The target was a YbjN domain-containing protein from Paracoccaceae.

Target sequence: MPAGHTAAETLDAGDPGVVAAVMQGNGYRAELAYEADGQAYIGSATQGLNFEVDFYFCTGGRDCKLMAFLASFTLDEDVPVAMADTWNQEHIFGRAFLGQEPDRIYIDHVVLTEGGLTRENLAYVLSSWNNVIVEFADAIGYR

Starting nanobody (VHH) sequence: DVQLVESGGGLVQPGGSLRLSCAASESISNYYSDAWYRQGPGEQRELVAVIFGSGSIFYADSVKGRFTISRDNAKNMVYLLMSNLRPEDTAVYYCNRGRGSPWGQGTQVTVSS

Predicted structure:
Amino acid sequence: MPAGHTAAETLDAGDPGVVAAVMQGNGYRAELAYEADGQAYIGSATQGLNFEVDFYFCTGGRDCKLMAFLASFTLDEDVPVAMADTWNQEHIFGRAFLGQEPDRIYIDHVVLTEGGLTRENLAYVLSSWNNVIVEFADAIGYR
Amino acid sequence: DVQLVESGGGLVQPGGSLRLSCAASESISNYYSDAWYRQGPGEQRELVAVIFGSGSIFYADSVKGRFTISRDNAKNMVYLLMSNLRPEDTAVYYCNRGRGSPWGQGTQVTVSS
């Protein structure tokens, strides 16, 4: 066996800086930022579609136990009430929901980060999210 | 400006229950999640429960099985039902409506025999 070839090391995916670095290494813009109250988030985009990553159950802005990918889309007309439910019945990755604005629809995906993720697992999460929001944007007529 | 008002706190004995409420003065269309935080004396504010726009719900390990978050979108209300309360649950409880949300004054929960 080659020296240094070992089982994949888990990342501290509860650290927003680590997540941002992995996203950048996979070709995503990953702009780590903080709200005034210390809550971390990452601003990003793929194929002209903006999204963010938010972190939850953190200690001191680190050691976060989950993260949420979130994208939202404003349409030219009101979102049909059934649109989110139709998507959710047909897909297991990415959950669609409506907000209080009649012309805005959201999609999210929550990932547990406690215990760590391998770099490869996080890369698959990223590529899956990219595919889903592109497919979702097409499905809702955003273009 | 959105204002958040927490209520329902009080003094209870260990094993008791309380129901916290959170009212918002306006709709919160630019906020994604509804959450409850708590802050004990000399401690940092910690997230105890969150409900995402998609309906997914998560709890801190310390409160799983004892606390239940819920919301009523028609009333623009978020709730925290706390059961089997313990002295370590003593804190000021705050609701939050997601990243960038304002903070209210909170509601004091004191669990003492």

All structures and outcomes described here were computed, so each verdict reflects a predicted interface score and not a measured affinity.

Variant 1 carried the swaps S29F/F52L. In the starting binder, S29 of CDR1 lay against target E101, and F52 of CDR2 covered target Y56, L66, A68 and V110. The modelled interface improved, making this the running best. F29 only grazed target Q100 and E101, L52 kept target Y56 and V110, and binder V50 lost its contact with Y56. These sparser contacts did not explain the gain.

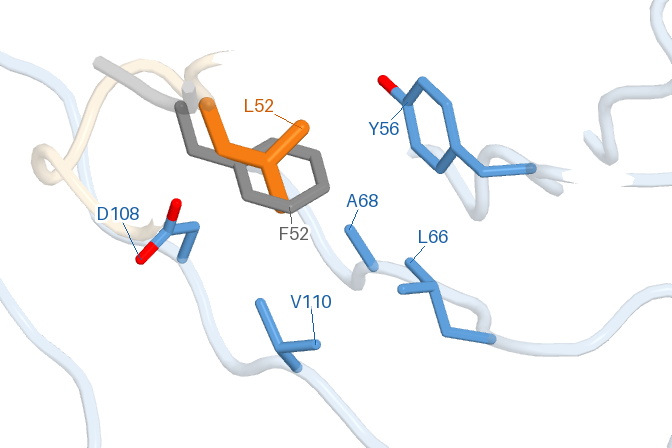
F52L beside target Y56, L66, A68, D108 and V110, with the old side chain in gray, the new one in orange and target residues in blue. Each close-up shows one of several predicted models, with close polar atoms joined by dashes; the text counts only contacts that most of the models share.

Variant 2 added Y31P/S33G in CDR1, where Y31 had no consistent partner and S33 brushed target Y56. Predicted affinity rose, and both swaps were carried forward. G33 made no lasting contact, but P31 settled against target L70 and Y106. Binder F29 gained target F97 and G99, binder S27 hydrogen-bonded to target Q100, and binder Y32 left F97. A rigid proline and a flexible glycine may together have reshaped the loop to fit this largely hydrophobic surface.

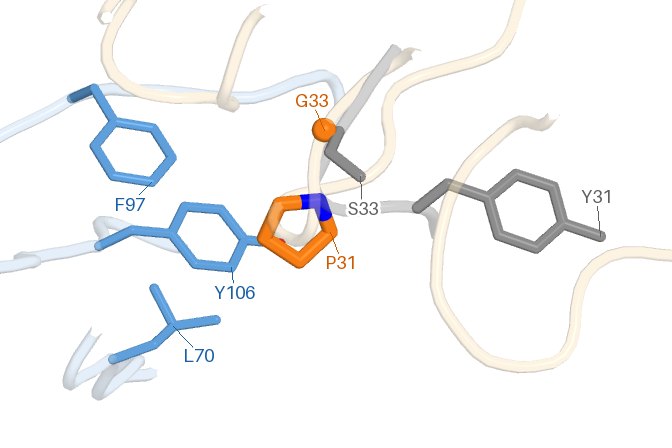
Y31P/S33G with target L70, F97 and Y106, the old binder overlaid on the new pose.

Variant 3 introduced S54L/F58W in CDR2. S54 had rested on target R95 and F97 and hydrogen-bonded to D108, while F58 lay on target F57, L66 and V110. By the model, this variant was far less likely to bind, and it was dropped. The binder adopted another pose, with L54 unpartnered and W58 against target K65 and E114. One or both larger side chains may not have fitted the original arrangement.

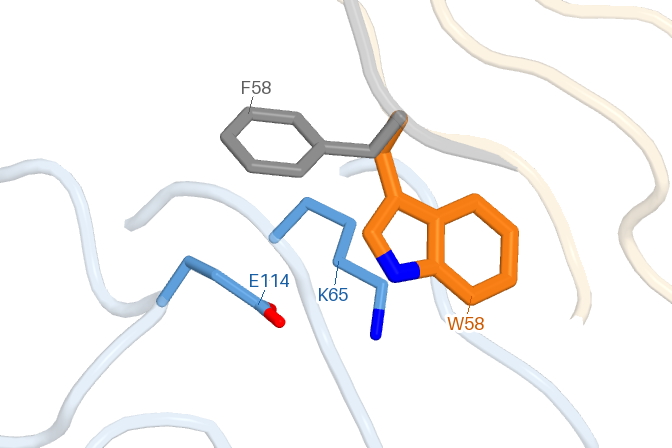
F58W with target K65 and E114, the old binder overlaid on the new pose.

Variant 4 made the single CDR1 swap F29L. F29 had contacted target F97, G99, Q100 and Y106, with a backbone hydrogen bond to Q100. Predicted affinity was essentially unchanged, and the running best kept F29. L29 retained only target G99, and binder S27 lost its bond to Q100, while binder F58 gained target L112. The aromatic contacts at position 29 thus seemed dispensable, or their loss was offset.

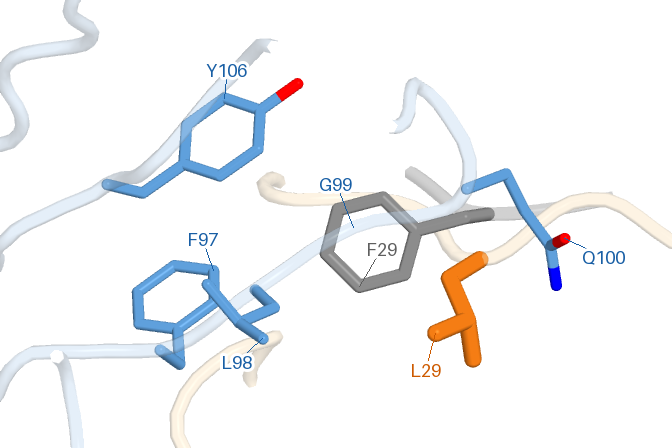
F29L near target F97, L98, G99, Q100 and Y106.

Variant 5 carried Y32T in CDR1. The tyrosine had lain against target E52, D54 and L70, hydrogen-bonding to E52 and making a backbone hydrogen bond with target Y56. The variant was superior by the score and became the running best. T32 kept only the backbone bond, so no new contact explained the gain. A smaller residue possibly relieved crowding at target E52 and D54, which also paired with binder R99.

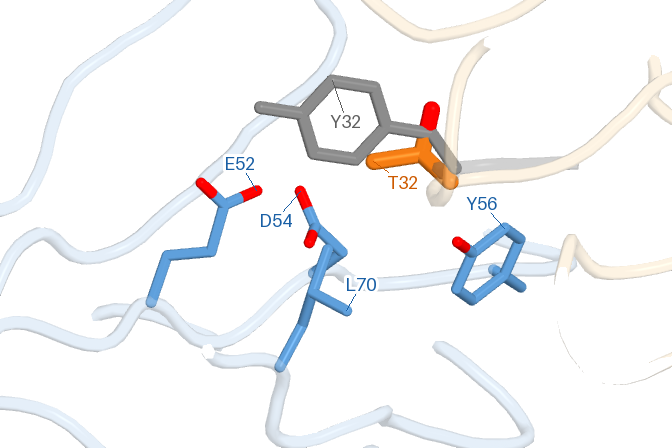
Y32T near target E52, D54, Y56 and L70.

Variant 6 combined Y59F/R99G. Y59 of CDR2 had skimmed target F57, whereas R99 of CDR3 lay along target E35 and Y41 and formed salt bridges with E35, E52 and D54. The modelled interface deteriorated sharply, and neither swap was kept. F59 behaved like the tyrosine, but G99 scarcely reached target E35, and binder W103 lost its hydrogen bond to target D37. Removing the positive charge from this acidic patch was the likelier cause.

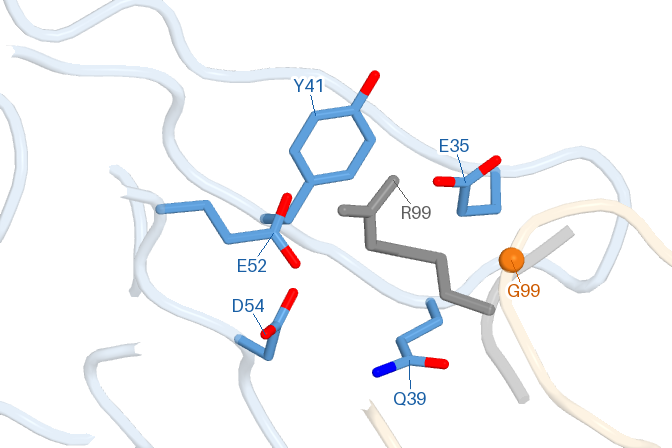
R99G near target E35, Q39, Y41, E52 and D54.

Variant 7 carried F29Y/S54Y, replacing the CDR1 ring on target F97, G99, Q100 and Y106 and the CDR2 serine beside target R95, F97 and D108. It was expected to be a much weaker binder and was discarded. Y29 lost target Y106 and the backbone bond to Q100, Y54 merely brushed target L98, and binder W103 lost its bond to target D37. As in variant 3, bulk at position 54 was a plausible cause, though not an isolated one.

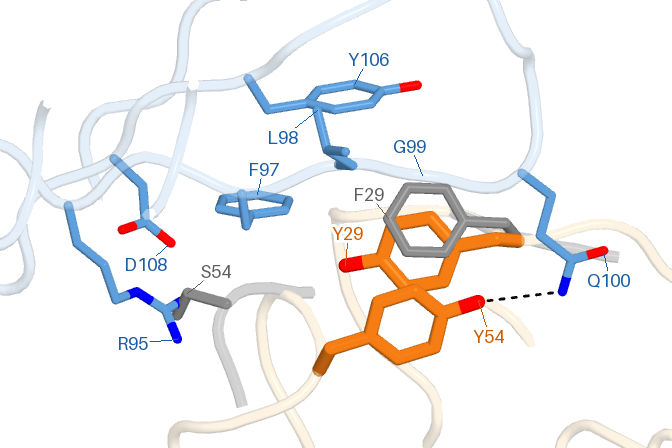
F29Y/S54Y with target R95, F97, L98, G99, Q100, Y106 and D108.

Variant 8 brought S54G/F58Y to CDR2, at the serine bonded to target D108 and the ring lying on target F57, L66 and V110. The score held about level, and the running best stood. Y58 kept the same partners, while G54 lost the hydrogen bond and only lightly touched target R95 and F97. This suggested that small size mattered more than the bond at position 54, and that position 58 had room for a hydroxyl.

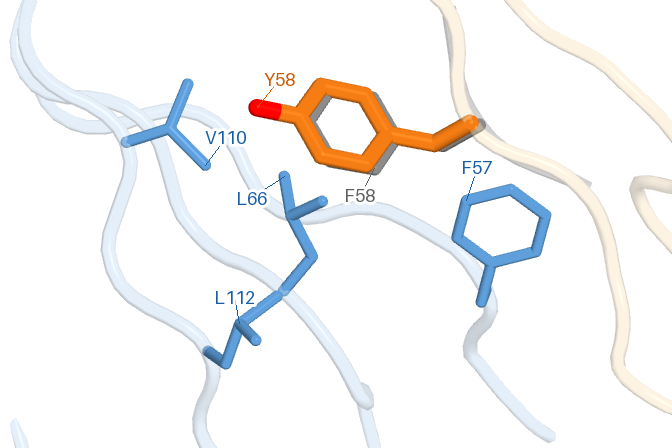
F58Y near target F57, L66, V110 and L112.

Variant 9 altered CDR3 with R99S/G100T. R99 had formed salt bridges with target E35, E52 and D54, and G100 had marginal contact with E35. Predicted affinity fell steeply, so the swaps were set aside. S99 touched and hydrogen-bonded to target E35, T100 found no regular partner, and the bond from binder W103 to target D37 disappeared. A short, neutral side chain apparently could not replace the reach and charge of arginine.

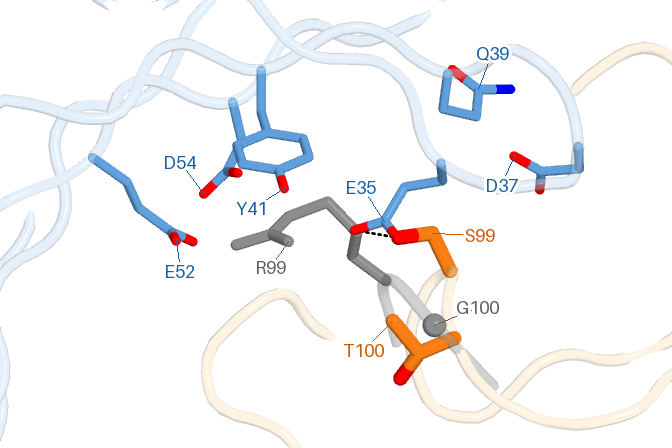
R99S/G100T with target E35, D37, Q39, Y41, E52 and D54.

Variant 10 paired P31V/G53S. P31 of CDR1 had nestled against target L70, F97 and Y106, and G53 of CDR2 had just reached F97. The result was far inferior by the score and was not retained. The pose changed, and neither new residue held a target contact. Either losing the proline's backbone constraint or adding a side chain at position 53 could have disturbed the loops.

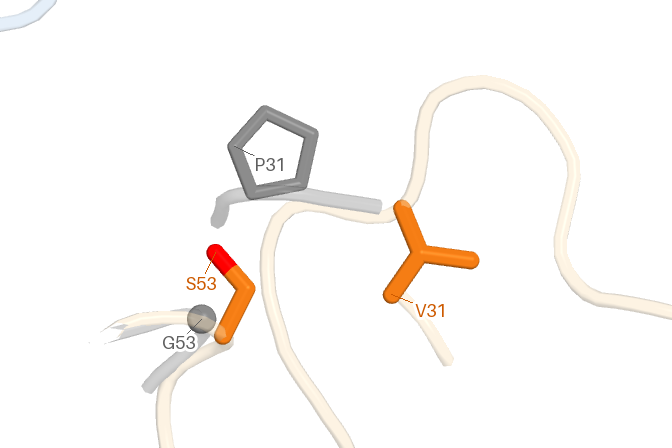
P31V/G53S, the old binder overlaid on the new pose, with no target residue close enough to be drawn.

Variant 11 carried P31G/R99K, changing the CDR1 proline on target L70, F97 and Y106 and the CDR3 arginine at the target's acidic patch. The model rated it less likely to bind, leaving the running best in place. G31 only skimmed the proline's partners. K99 still lay along target E35 and Y41 but formed a salt bridge only with E52, and binder W103 lost its bond to target D37. Lysine probably could not span the carboxylates as arginine's broad guanidinium group did, although either swap could have contributed.

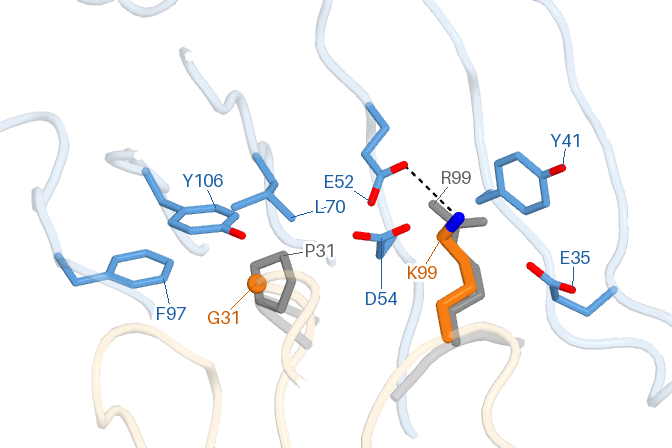
P31G/R99K with target E35, Y41, E52, D54, L70, F97 and Y106.

Variant 12 consisted of G53T alone, at the CDR2 glycine that lightly touched target F97. The modelled interface deteriorated greatly, and G53 stayed. T53 made no persistent contact, while binder F29 lost target F97 and binder P31 lost both L70 and F97. Position 53 probably needed the small size or backbone freedom of glycine for neighbouring CDR1 to seat, which could also account for variant 10.

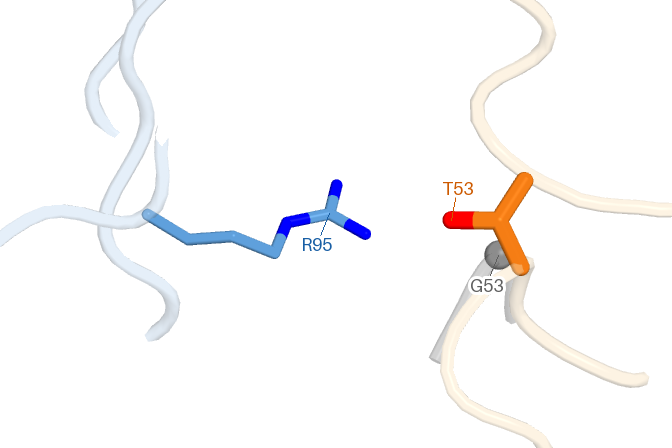
G53T with target R95, the old binder overlaid on the new pose.

Variant 13 introduced I28N/F29M in CDR1. I28 had grazed target Q100, and F29 had lain across target F97, G99, Q100 and Y106. Predicted affinity fell, and the variant was dropped. N28 still grazed Q100, while M29 kept target G99 and Q100 but lost the aromatic partners and the backbone bond. Because F29L had shed those contacts without penalty, their loss did not by itself explain the decline.

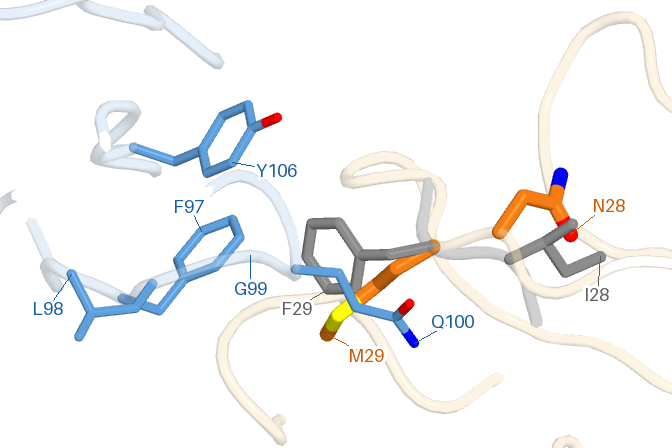
I28N/F29M with target F97, L98, G99, Q100 and Y106.

Variant 14 combined F58A/N96Y. F58 of CDR2 had covered target F57, L66 and V110, and N96 of CDR3 had faint contact with target Q39. This design was expected to be a weaker binder than the running best and was not kept. A58 reached only target F57, and Y96 had no stable partner. Uncovering the target's hydrophobic L66 and V110 was the most apparent cost, though N96Y may have added to it.

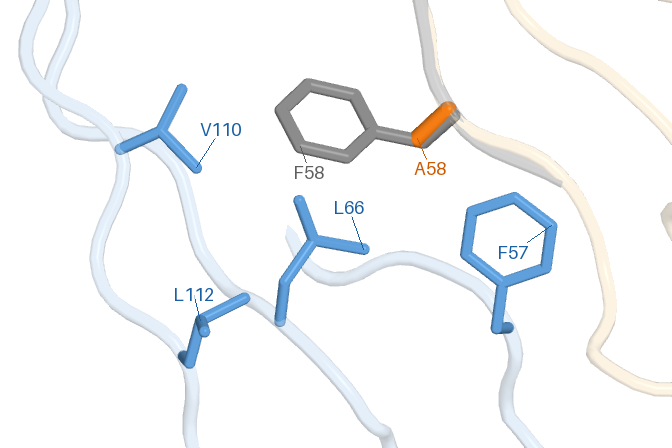
F58A near target F57, L66, V110 and L112.

Variant 15 carried L52F/G53P in CDR2, where L52 had rested on target Y56 and G53 had brushed target F97. It proved inferior by the score and was discarded. F52 regained target L66, A68 and V110, P53 met target F97, and binder F58 added target L112, but binder S54 lost its bond to target D108. The extra packing may have been outweighed by proline distorting the turn, or by the reversal of a swap from variant 1.

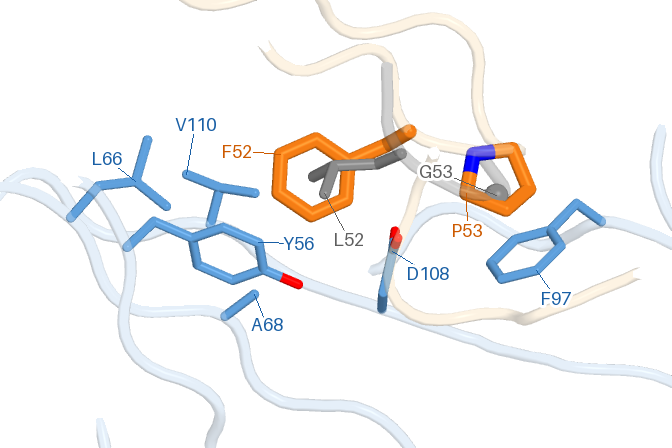
L52F/G53P with target Y56, L66, A68, F97, D108 and V110.

Variant 16 made the swaps T32Y/S54N. T32 of CDR1 had offered only a backbone bond with target Y56, and S54 of CDR2 had engaged target R95, F97 and D108. The modelled interface deteriorated, and the running best was unchanged. Y32 recovered target E52, D54 and L70, and N54 kept the serine's partners and hydrogen bond. However, binder P31 lost target F97 and binder V50 lost target Y56. Variant 5 pointed to the returning tyrosine as at least part of the cause.

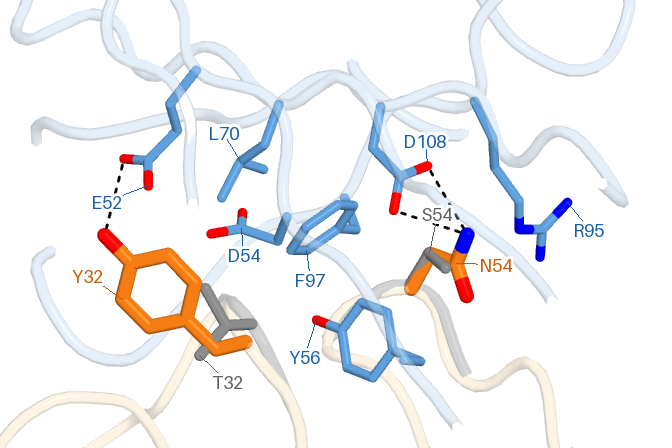
T32Y/S54N with target E52, D54, Y56, L70, R95, F97 and D108.

Variant 17 placed G53S/F58I in CDR2, at the glycine bordering target F97 and the ring on target F57, L66 and V110. Predicted affinity fell by a wide margin, and the swaps were rejected. In the altered pose that resulted, S53 had no consistent contact and I58 lay against target K65 and E114. Given variant 12, losing the glycine may have sufficed, but a cost from F58I could not be excluded.

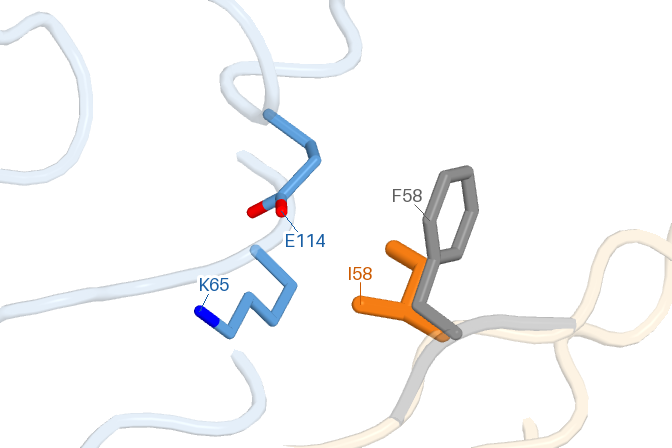
F58I with target K65 and E114, the old binder overlaid on the new pose.

The best design overall was variant 5, which carried S29F/Y31P/Y32T/S33G/F52L relative to the start. It was far superior to the starting nanobody by the score, and its interface was predicted with confidence.

Final sequence: DVQLVESGGGLVQPGGSLRLSCAASESIFNPTGDAWYRQGPGEQRELVAVILGSGSIFYADSVKGRFTISRDNAKNMVYLLMSNLRPEDTAVYYCNRGRGSPWGQGTQVTVSS

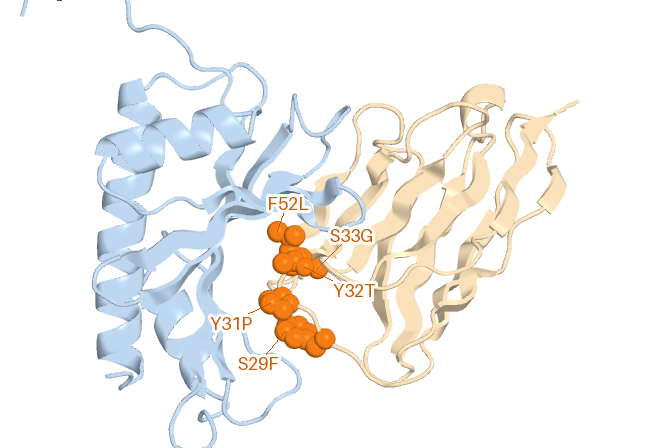
The whole final complex, with the target in pale blue, the binder in pale orange and the side chains that differ from the start as orange spheres.

Taken together, the predictions favored a binder that met both the acidic and the hydrophobic parts of the target's strands. Arginine at binder position 99 suited target E35, E52 and D54, and every variant replacing it fared worse, even with lysine, although each also carried another swap. At binder position 58, phenylalanine or apparently tyrosine suited target F57, L66 and V110, while binder L47, V50, L52 and A60 covered the patch formed by target Y56 and F57. Unvaried framework residues added polar links, from binder Q44, D61 and W103 to target G60, K65 and D37, respectively.

In CDR1, the predictions favored P31 against target L70, F97 and Y106, accompanied by G33, with threonine rather than tyrosine at position 32 and phenylalanine or leucine at 29. In CDR2, they favored glycine at 53 and a residue as small as serine or glycine at 54. They disfavored designs that lost R99, put a side chain at 53, enlarged 54, or carried alanine, isoleucine or tryptophan at 58, though of these only position 53 was tested alone. Additional contacts did not reliably raise predicted affinity, and small residues that let the loops settle appeared to matter more.